Side-chain swaps in a nanobody against RelE

The target is the bacterial addiction module toxin RelE: MDEGRTRAVTPAWAVEFHEDSDADCPVRDFLDALDRRRAKIVAVIGLLAERGPTLPFPYSSHVRGKVRELRAHYGKERYRVLYFAAPDGVFVLLHALRKSSSEIPEGDVRIAEGRMKRYLEQREGG

The starting nanobody, numbered sequentially like the target and not by an antibody scheme: QVQLQESGGGLVQAGGSLRLSCAASGSISDSNLAGWYRQAPGKQREFVAISLLGATHYAGSVKGRFTISRDNAKNTVYLQMNSLEPEDTAVYYCNVQLQRRPYWGQGTQVTVSA

Predicted starting complex, target first:
Amino acid sequence: MDEGRTRAVTPAWAVEFHEDSDADCPVRDFLDALDRRRAKIVAVIGLLAERGPTLPFPYSSHVRGKVRELRAHYGKERYRVLYFAAPDGVFVLLHALRKSSSEIPEGDVRIAEGRMKRYLEQREGG
Amino acid sequence: QVQLQESGGGLVQAGGSLRLSCAASGSISDSNLAGWYRQAPGKQREFVAISLLGATHYAGSVKGRFTISRDNAKNTVYLQMNSLEPEDTAVYYCNVQLQRRPYWGQGTQVTVSA
């Protein structure tokens, strides 16, 4: 036990919104456009912050590559927030959608993948 | 460069209350994810609470006793802690996501004596 050193201040399970530029934050904008429904999504974001990589189905599942989905519902409405775990242990929220079919559309997955690539490029100098 | 400064920690007897403050050096709004985390000696850091766009979520161990809130005019996030228990003893950290980055405070010690 290394009690004499104080350094583990950064939580492994912190959650961040990806921003493309100048406060262009797609997941935040999606949530801001919702009403009472956003509470359901914020609750699952909280579970991610609490449980991290161990957050199980049905709250999270794999999508493609490093991209995973947070899963929320409001009645029959199904919501997804696509995210990944960044190398520094932060979960990055990439893209949100209301799911209207049994599968996440390919276009939405590609949007999330593009944002993940841009996120990593933006943070390498930091 | 944004800095966060926590305050309001201290020593309190079980059953007591404390209010933690987290002052940001930059503007914050309800659209910025804000949260509180804590770490007890020898334990992993754990989630306490988050606030986003008027919605909140709490760890089960603190639900009903702790309340996250904010005053955006003062660029400050709060954690009201009621009915404190010795198990709440920890360093408390605030986290705010803004300007394309997460920011963390240095932490404030809360010690709850039996």
């Amino acid at each position: 036990m290394d009690e004499g050193r104080t350094r583990a201040v950064t939580p492994a399970w912190a959650v961040e919104f990806h921003e493309d530029s100048d406060a262009d934050c797609p997941v935040r904008d999606f949530l801001d456009a919702l009403d009472r429904r956003r509470a359901k999504i914020v609750a699952v974001i909280g579970l991610l912050a609490e449980r991290g990589p161990t957050l199980p189905f049905p709250y999270s599942s794999h999508v493609r590559g490093k991209v995973r989905e947070l899963r929320a519902h409001y009645g029959k409405e199904r919501y997804r927030v696509l995210y990944f775990a960044a190398p520094d242990g932060v979960f990055v929220l990439l893209h949100a959608l209301r799911k209207s079919s049994s599968e996440i559309p390919e276009g939405d997955v590609r949007i999330a993948e593009g944002r993940m690539k841009r996120y990593l490029e933006q943070r390498e100098g930091g | 460069q944004v800095q966060l400064q926590e305050s309001g920690g201290g020593l309190v007897q079980a059953g007591g209350s404390l209010r933690l403050s987290c002052a940001a050096s930059g503007s914050i709004s309800d659209s910025n994810l804000a949260g509180w985390y804590r770490q007890a000696p020898g334990k992993q850091r754990e989630f306490v609470a988050i606030s986003l766009l008027g919605a909140t979520h709490y760890a089960g161990s603190v639900k009903g006793r702790f309340t996250i809130s904010r005053d955006n005019a003062k660029n400050t996030v709060y954690l009201q802690m009621n009915s404190l228990e010795p198990e709440d003893t920890a360093v408390y950290y605030c986290n705010v996501q803004l300007q394309r980055r997460p920011y963390w405070g240095q932490g404030t010690q809360v010690t709850v004596s039996a």

All structures and changes in binding described here come from computation, with nothing measured in the lab.

Is the p.Asn95Leu variant an improvement over the starting design for binding RelE?

Prediction: No, it is on par, and the starting sequence remains the working design. In the binder's CDR3, Asn95 makes no lasting contact with the target, and leucine only grazes target Ala14, probably burying too little surface to matter.

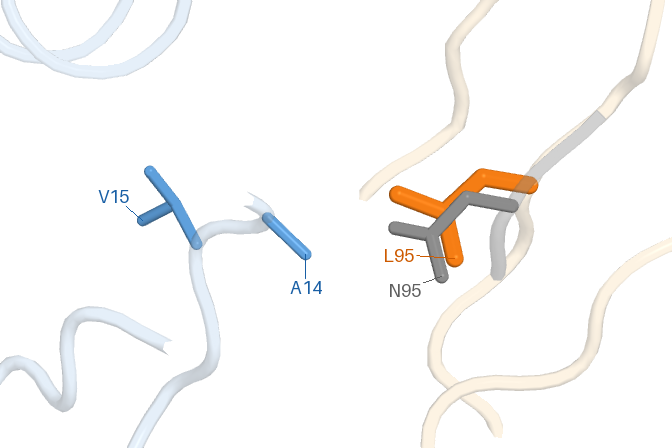
The p.Asn95Leu swap near target Ala14 and Val15, with the old side chain gray, the new one orange and target residues blue. In every panel, a dashed line is a polar contact in that particular model; only those that persist from model to model count as bonds in the text.

How does p.Leu33Glu compare with the working design in affinity for the target?

Prediction: It falls far short and is dropped. The binder's Leu33, in CDR1, lightly touches target Val15 and Phe17. With glutamate, the model cannot place the nanobody reliably. A charge beside these hydrophobic residues would likely lose water without gaining a partner.

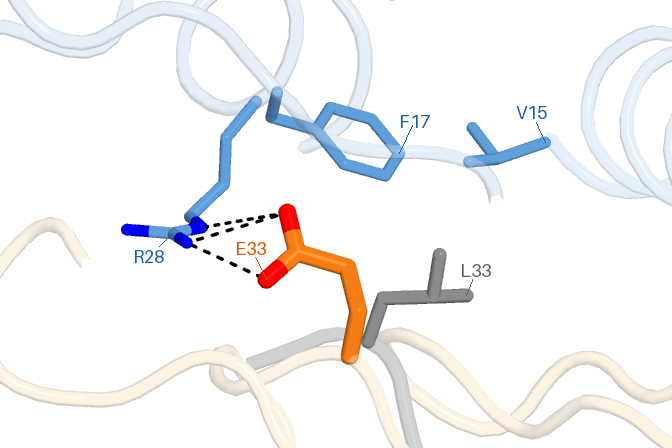
The p.Leu33Glu swap with target Val15, Phe17 and Arg28.

Does p.Leu53Trp/p.Arg100Ser/p.Arg101Phe hurt binding?

Prediction: No, it is essentially neutral and is not kept. In CDR2, Leu53 rests against target Leu31, Asp32 and Arg38, with a backbone hydrogen bond to Arg38. Tryptophan loses that bond and the Leu31 contact but hydrogen-bonds to Asp32. In CDR3, Arg100 hydrogen-bonds to target Gln122 and the Asp20 backbone, close to the like-charged target Arg123; serine bonds instead to target Glu19 and the Phe17 backbone. Neither side chain at binder position 101 engages RelE. The nanobody shifts, and gains and losses may cancel.

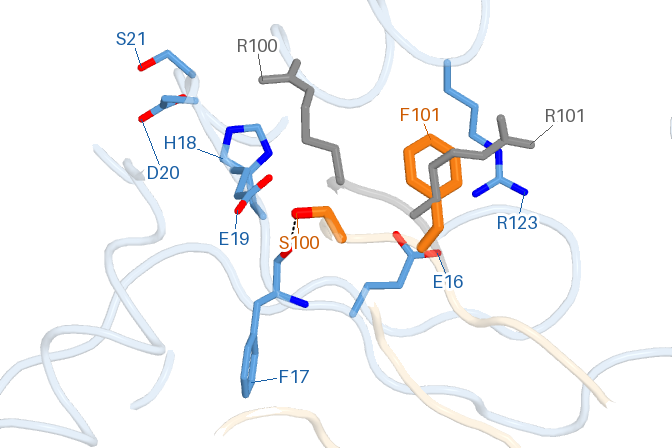
The p.Arg100Ser/p.Arg101Phe swaps with target Phe17, Glu19, Asp20 and Arg123.

Is p.Leu52Asp an improvement over the working design?

Prediction: No, it is on par, so leucine stays. This CDR2 residue lies against target Phe17 and Val42. Aspartate keeps the Val42 contact and trades Phe17 for a salt bridge with target Arg28. The binder moves, and its Leu53 loses touch with target Leu31 and the bond to target Arg38, which may offset the new ion pair.

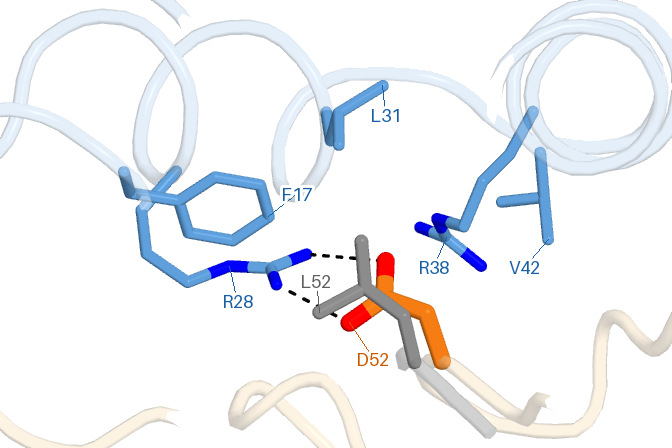
The p.Leu52Asp swap with target Phe17, Arg28 and Val42.

How does p.Ser31Glu/p.Leu53Phe/p.Arg100Ala compare in affinity?

Prediction: It outperforms the working design and replaces it. Binder Glu31, in CDR1, leans on target Arg28 as serine did, now with a complementary charge, although the acidic target Asp32 is also near. Binder Phe53 gives up the backbone bond to target Arg38 but covers target Arg28 as well as Leu31, Asp32 and Arg38. Binder Ala100 loses arginine's hydrogen bonds and its possible repulsion from target Arg123, and bonds through its backbone to target Glu19. This step alone cannot divide the credit.

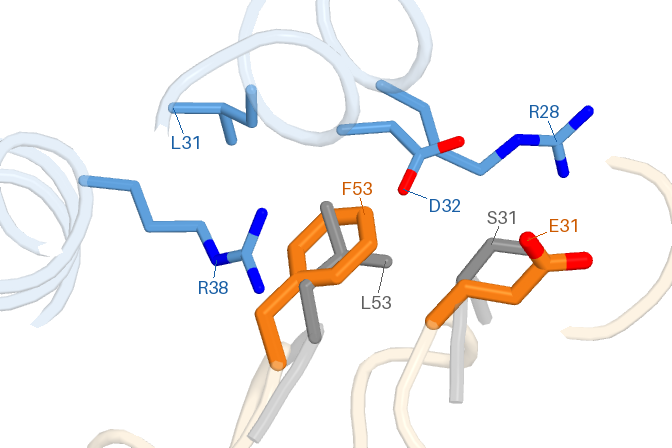
The p.Ser31Glu/p.Leu53Phe swaps with target Arg28, Leu31, Asp32 and Arg38.

Does p.Leu33Ile hurt binding?

Prediction: No, it helps, and it joins the working design. Leucine here now rests only on target Val15, whereas isoleucine lies along Val15, Glu16 and Phe17. Branching nearer the backbone seems to fit this target strand better while keeping the site hydrophobic. The gain comes even though binder Ile50 loosens from target Ile45 and Gly46, and binder Ala55 from target Ala39.

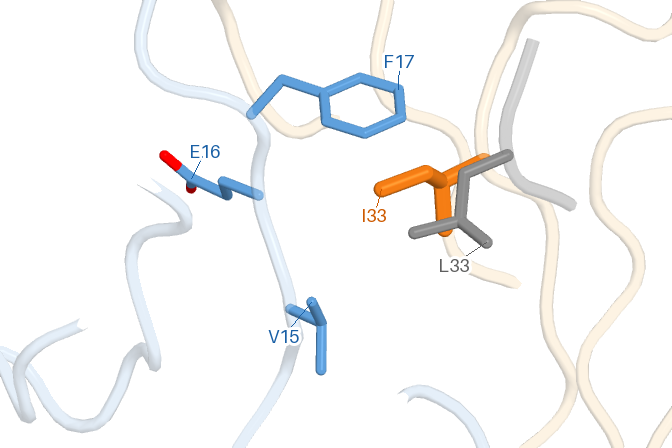
The p.Leu33Ile swap with target Val15, Glu16 and Phe17.

Is p.Gln97Met an improvement?

Prediction: No, it is a step backward and is discarded. Gln97, in the binder's CDR3, touches target Glu16 and Phe17 and hydrogen-bonds to the Phe17 backbone. Methionine retains only the Glu16 contact, and binder Ile33 also loses its hold on that residue. The exposed backbone of the target strand appears to need a polar partner, which methionine cannot supply.

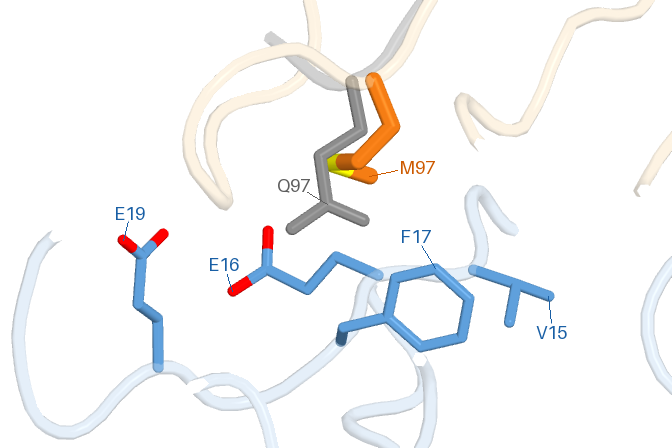
The p.Gln97Met swap with target Glu16 and Phe17.

How does p.Glu31Asn/p.Ile33Leu/p.Leu98Lys compare in affinity?

Prediction: It falls far short and is set aside. Binder Asn31 still meets target Arg28, without the opposite charge. Binder Leu33 just brushes target Val15 and Ile45, giving up isoleucine's fit along the strand, and framework Trp104 parts from target Ala14. Binder position 98, in CDR3, has no stable contact either way. Undoing the isoleucine plausibly contributes, but the other swaps may too.

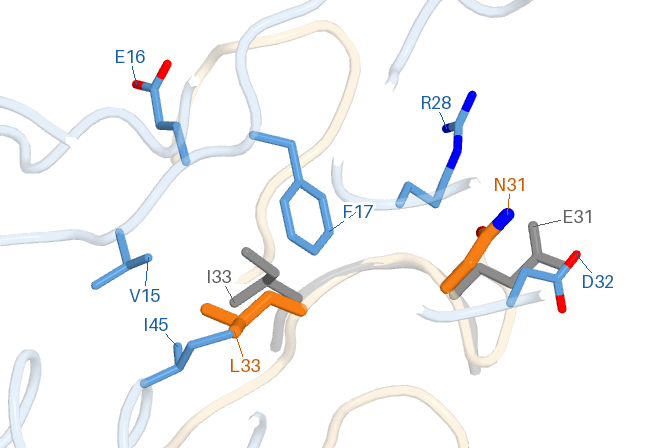
The p.Glu31Asn/p.Ile33Leu swaps with target Val15, Glu16, Phe17, Arg28 and Ile45.

Does p.Phe53Leu hurt binding?

Prediction: Yes, binding suffers, so phenylalanine stays. Leucine recovers the backbone bond to target Arg38 and still touches target Leu31, but no longer reaches target Arg28 or Asp32. This lone reversal shows that Phe53 matters in the working design, probably because its flat ring covers more of this helical surface.

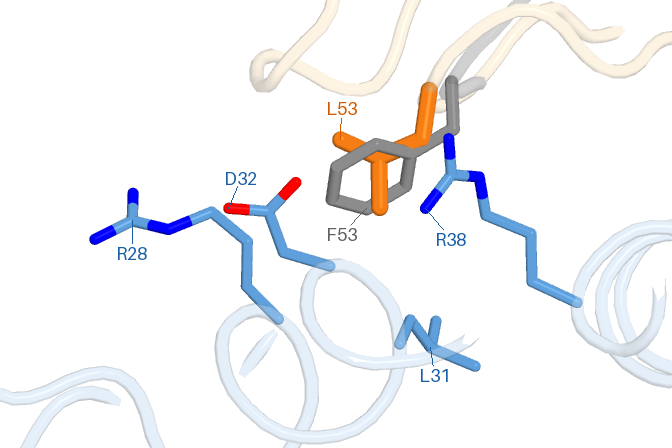
The p.Phe53Leu swap with target Arg28, Leu31, Asp32 and Arg38.

Is p.Pro102Leu an improvement?

Prediction: Yes, and it is carried forward. Proline, late in the binder's CDR3, sits against target Glu16. Leucine makes only glancing contacts, spread across target Ala14, Val15, Glu16 and Val90. Loose hydrophobic cover or a freer loop backbone might help, but such faint contacts do not fully explain the gain.

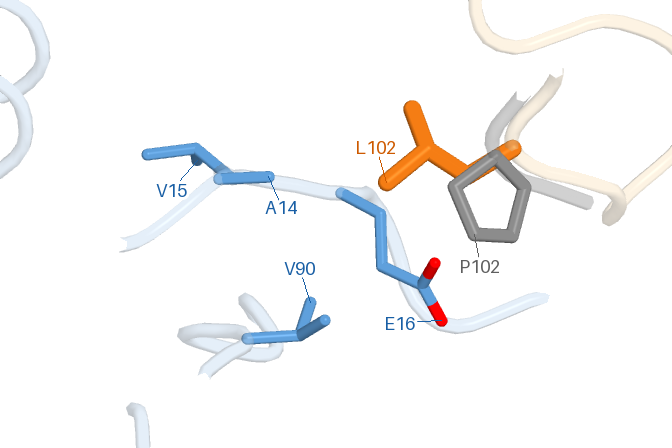
The p.Pro102Leu swap with target Ala14, Val15, Glu16 and Val90.

How does p.Glu31Asn/p.Ile33Leu/p.Phe53Leu compare in affinity?

Prediction: It falls short and is not adopted. Binder Asn31 hardly reaches target Arg28, binder Leu33 keeps target Val15 and Phe17 but loses Glu16, and binder Leu53 regains its bond to target Arg38 while leaving Arg28. Framework Tyr37 also loses a hydrogen bond to the backbone of target Trp13. The loss agrees with the single swaps at 33 and 53, leaving asparagine's share unclear.

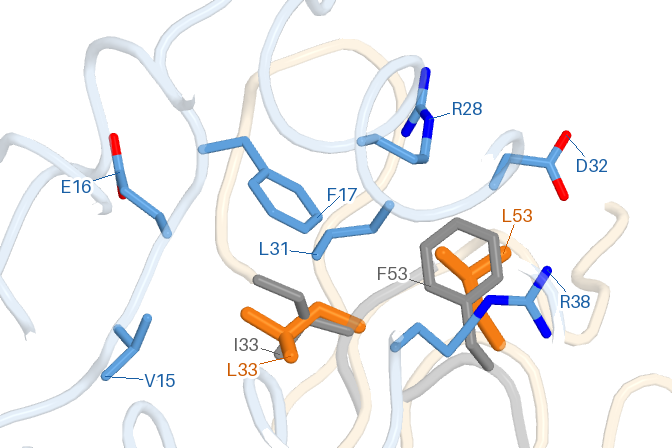
The p.Ile33Leu/p.Phe53Leu swaps with target Val15, Glu16, Phe17, Arg28 and Arg38.

Does p.Leu102Tyr hurt binding?

Prediction: Yes, binding suffers, and leucine is retained. Tyrosine presses more firmly on target Glu16 and Val90 but gives up the light touches on target Ala14 and Val15. Since proline also fares worse, a flexible aliphatic side chain may suit this spot better than a ring. Firmer contact need not mean a better prediction.

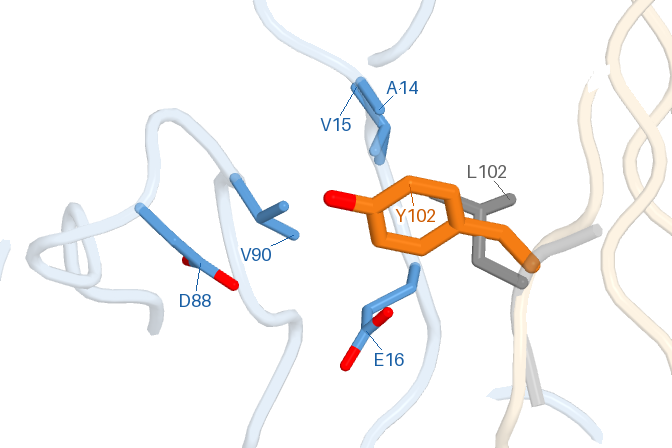
The p.Leu102Tyr swap with target Ala14, Val15, Glu16 and Val90.

Is p.Ile50Leu an improvement?

Prediction: No, it is on par, and isoleucine stays. The binder's Ile50, in CDR2, skims target Ile45, Gly46 and Ala49; leucine skims target Val42, Ile45 and Ala49. Neither isomer sits tightly against this helix, which may explain why branching matters so little here.

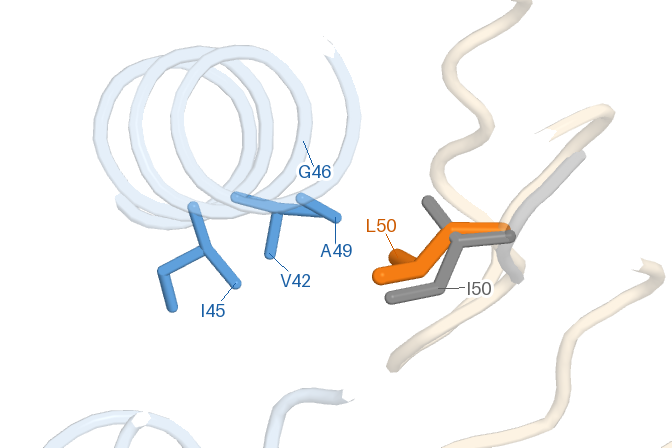
The p.Ile50Leu swap with target Val42, Ile45, Gly46 and Ala49.

How does p.Glu31Asn/p.Phe53Leu/p.Leu102Pro compare in affinity?

Prediction: It falls far short and is discarded. Binder Asn31 stays against target Arg28 without a charge, while binder Leu53 loses Arg28 and recovers the backbone bond to target Arg38. Binder Pro102 contacts target Ala14 and Glu16 but not Val15 or Val90. Leu53 and Pro102 are each the poorer choice when tested singly, so their costs may add up.

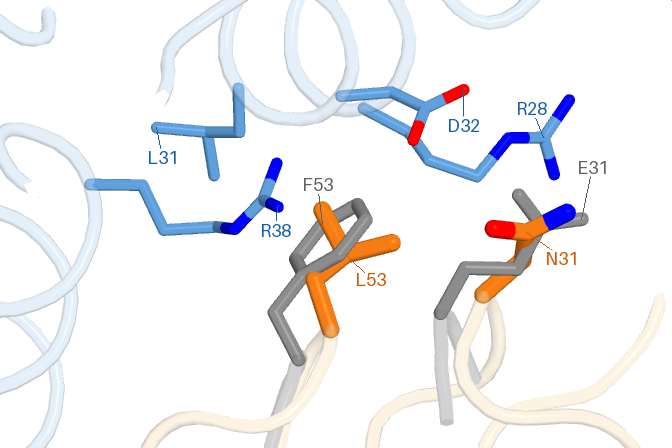
The p.Glu31Asn/p.Phe53Leu swaps with target Arg28, Leu31, Asp32 and Arg38.

Does p.Leu52Tyr/p.Asn95Thr/p.Leu102Lys hurt binding?

Prediction: Yes, severely, and none of it is kept. Beforehand, binder Leu52 lies against target Phe17 and Val42, Asn95 grazes target Ala14, and Leu102 skims the patch around target Val15 and Val90. The variant has no dependable bound arrangement, so its contacts cannot be read. Crowding by tyrosine or a charge on that largely nonpolar patch could be responsible.

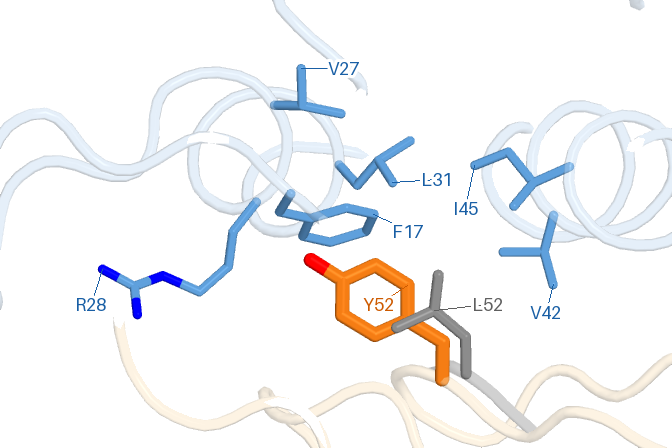
The p.Leu52Tyr swap with target Phe17, Leu31, Val42 and Ile45.

Is p.Gln97Asn an improvement?

Prediction: No, it is on par, so glutamine remains. The shorter amide lies less fully against target Phe17 but keeps both the Glu16 contact and the hydrogen bond to the Phe17 backbone. Set beside the methionine result, this suggests that the bond matters more than side-chain length.

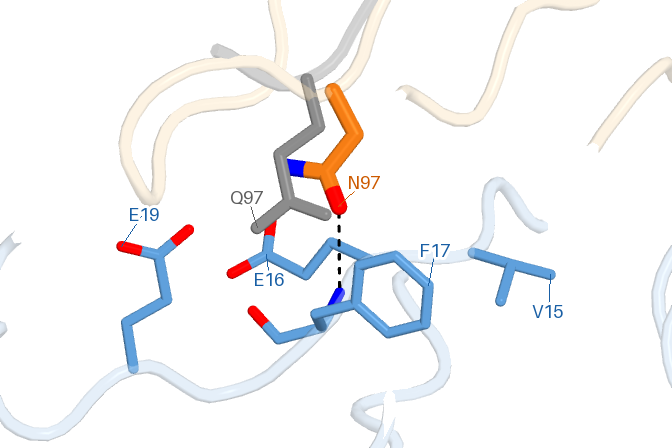
The p.Gln97Asn swap with target Glu16 and Phe17.

How does p.Glu31Tyr/p.Leu52Trp/p.Gln97Ala compare in affinity?

Prediction: It falls far short and is dropped. Binder Tyr31 keeps the contact with target Arg28 and hydrogen-bonds to target Asp32. Binder Trp52 reaches beyond target Phe17 and Val42 to Leu31, Ile45 and Leu93. Binder Ala97 touches target Glu16 but loses the bond to the Phe17 backbone. That missing bond is a plausible cost, as with methionine, though the bulky rings may also strain the fit despite their added contacts.

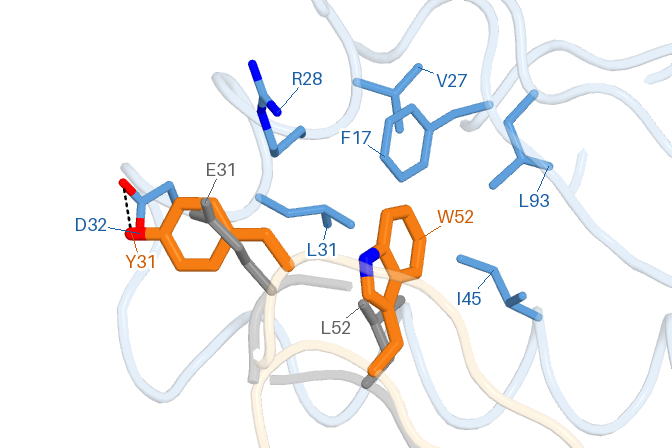
The p.Glu31Tyr/p.Leu52Trp swaps with target Phe17, Arg28, Leu31, Asp32, Ile45 and Leu93.

Does p.Ile33Glu hurt binding?

Prediction: Yes, heavily, and isoleucine stays. Its fit along target Val15, Glu16 and Phe17 gives way to a complex that cannot be modelled with confidence. This echoes the earlier glutamate swap here, and again suggests that an acid is unwelcome beside hydrophobic side chains and the target's own Glu16.

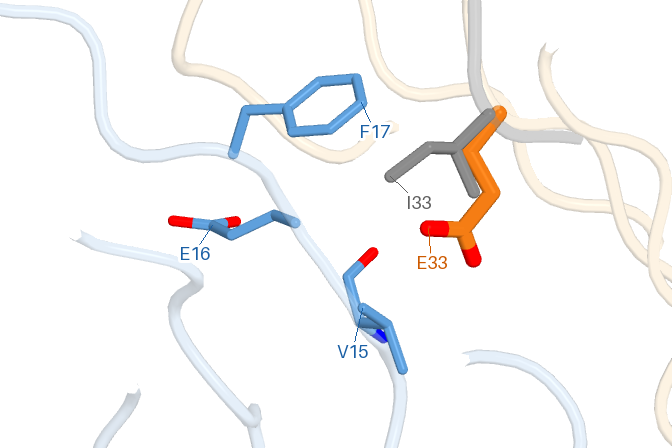
The p.Ile33Glu variant laid onto the earlier design's pose, with target Val15, Glu16 and Phe17.

Is p.Phe53Trp/p.His57Val/p.Tyr58Ser an improvement?

Prediction: No, it is a large step backward and is not kept. All these swaps lie in CDR2. Trp53 touches target Leu31 and bonds through its backbone to target Arg38, but loses target Arg28 and Asp32. His57 lies against target Gly46 and Leu47 and hydrogen-bonds to target Glu50, whereas valine meets only target Ala43. Ser58 gives up tyrosine's faint contact with Glu50. The nanobody shifts, and its Ile33 leaves target Val15 and Glu16. Tryptophan is tolerated in an earlier combination, so it cannot simply take the blame.

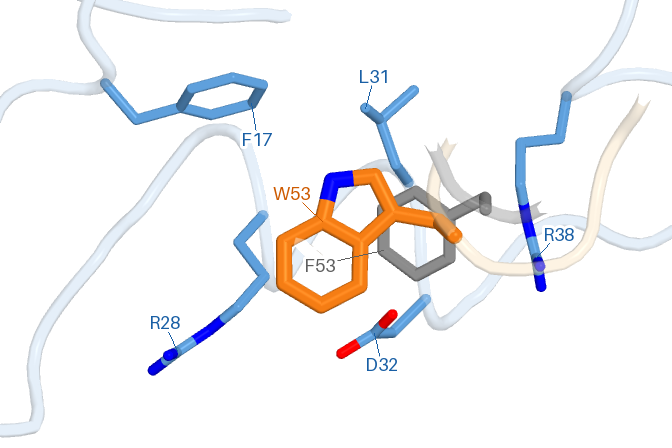
The p.Phe53Trp swap with target Arg28, Leu31, Asp32 and Arg38.

The best design overall carries p.Ser31Glu/p.Leu33Ile/p.Leu53Phe/p.Arg100Ala/p.Pro102Leu. It has a confidently modelled interface and is predicted to bind far better than the start.

Its sequence is: QVQLQESGGGLVQAGGSLRLSCAASGSISDENIAGWYRQAPGKQREFVAISLFGATHYAGSVKGRFTISRDNAKNTVYLQMNSLEPEDTAVYYCNVQLQARLYWGQGTQVTVSA

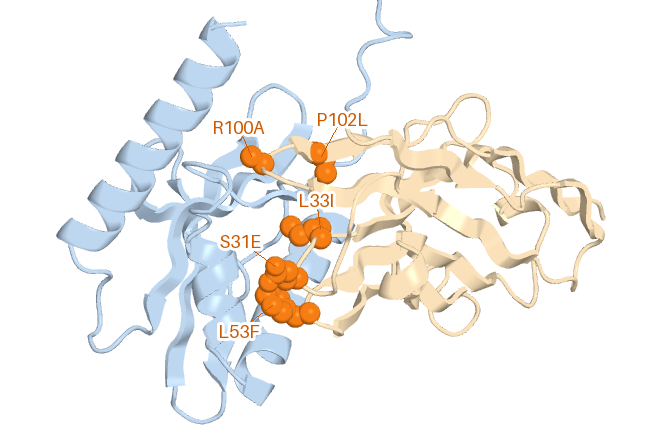
The whole final complex, with the target pale blue, the binder pale orange and the side chains that differ from the start as orange spheres.

Along RelE's Ala14 to Phe17 strand, the predictions favor a branched hydrophobe at binder position 33, isoleucine above leucine. They favor an amide at 97, glutamine or asparagine, that bonds to the target's Phe17 backbone, and leucine over proline or tyrosine at 102. On the helical surface formed by target Arg28, Leu31, Asp32 and Arg38, they favor phenylalanine at binder position 53. Binder Glu31 beside target Arg28 and binder Ala100 beside target Glu19 belong to the best design, but neither is tested alone.

Binder Leu52 covers target Phe17 and Val42, though aspartate does about as well by pairing with target Arg28. Binder His57 and framework Phe47 meet the target helix around Glu50, while framework Tyr37 and Arg45 bond to the target backbone at Trp13 and Ala12. The conservative swap at binder position 50 and leucine at 95 make little predicted difference. The clearest things to avoid are glutamate at binder position 33, losing the hydrogen bond at 97 and shrinking Phe53 to leucine. Large aromatics at 52 and removal of His57 also call for caution, although they appear only in combined swaps.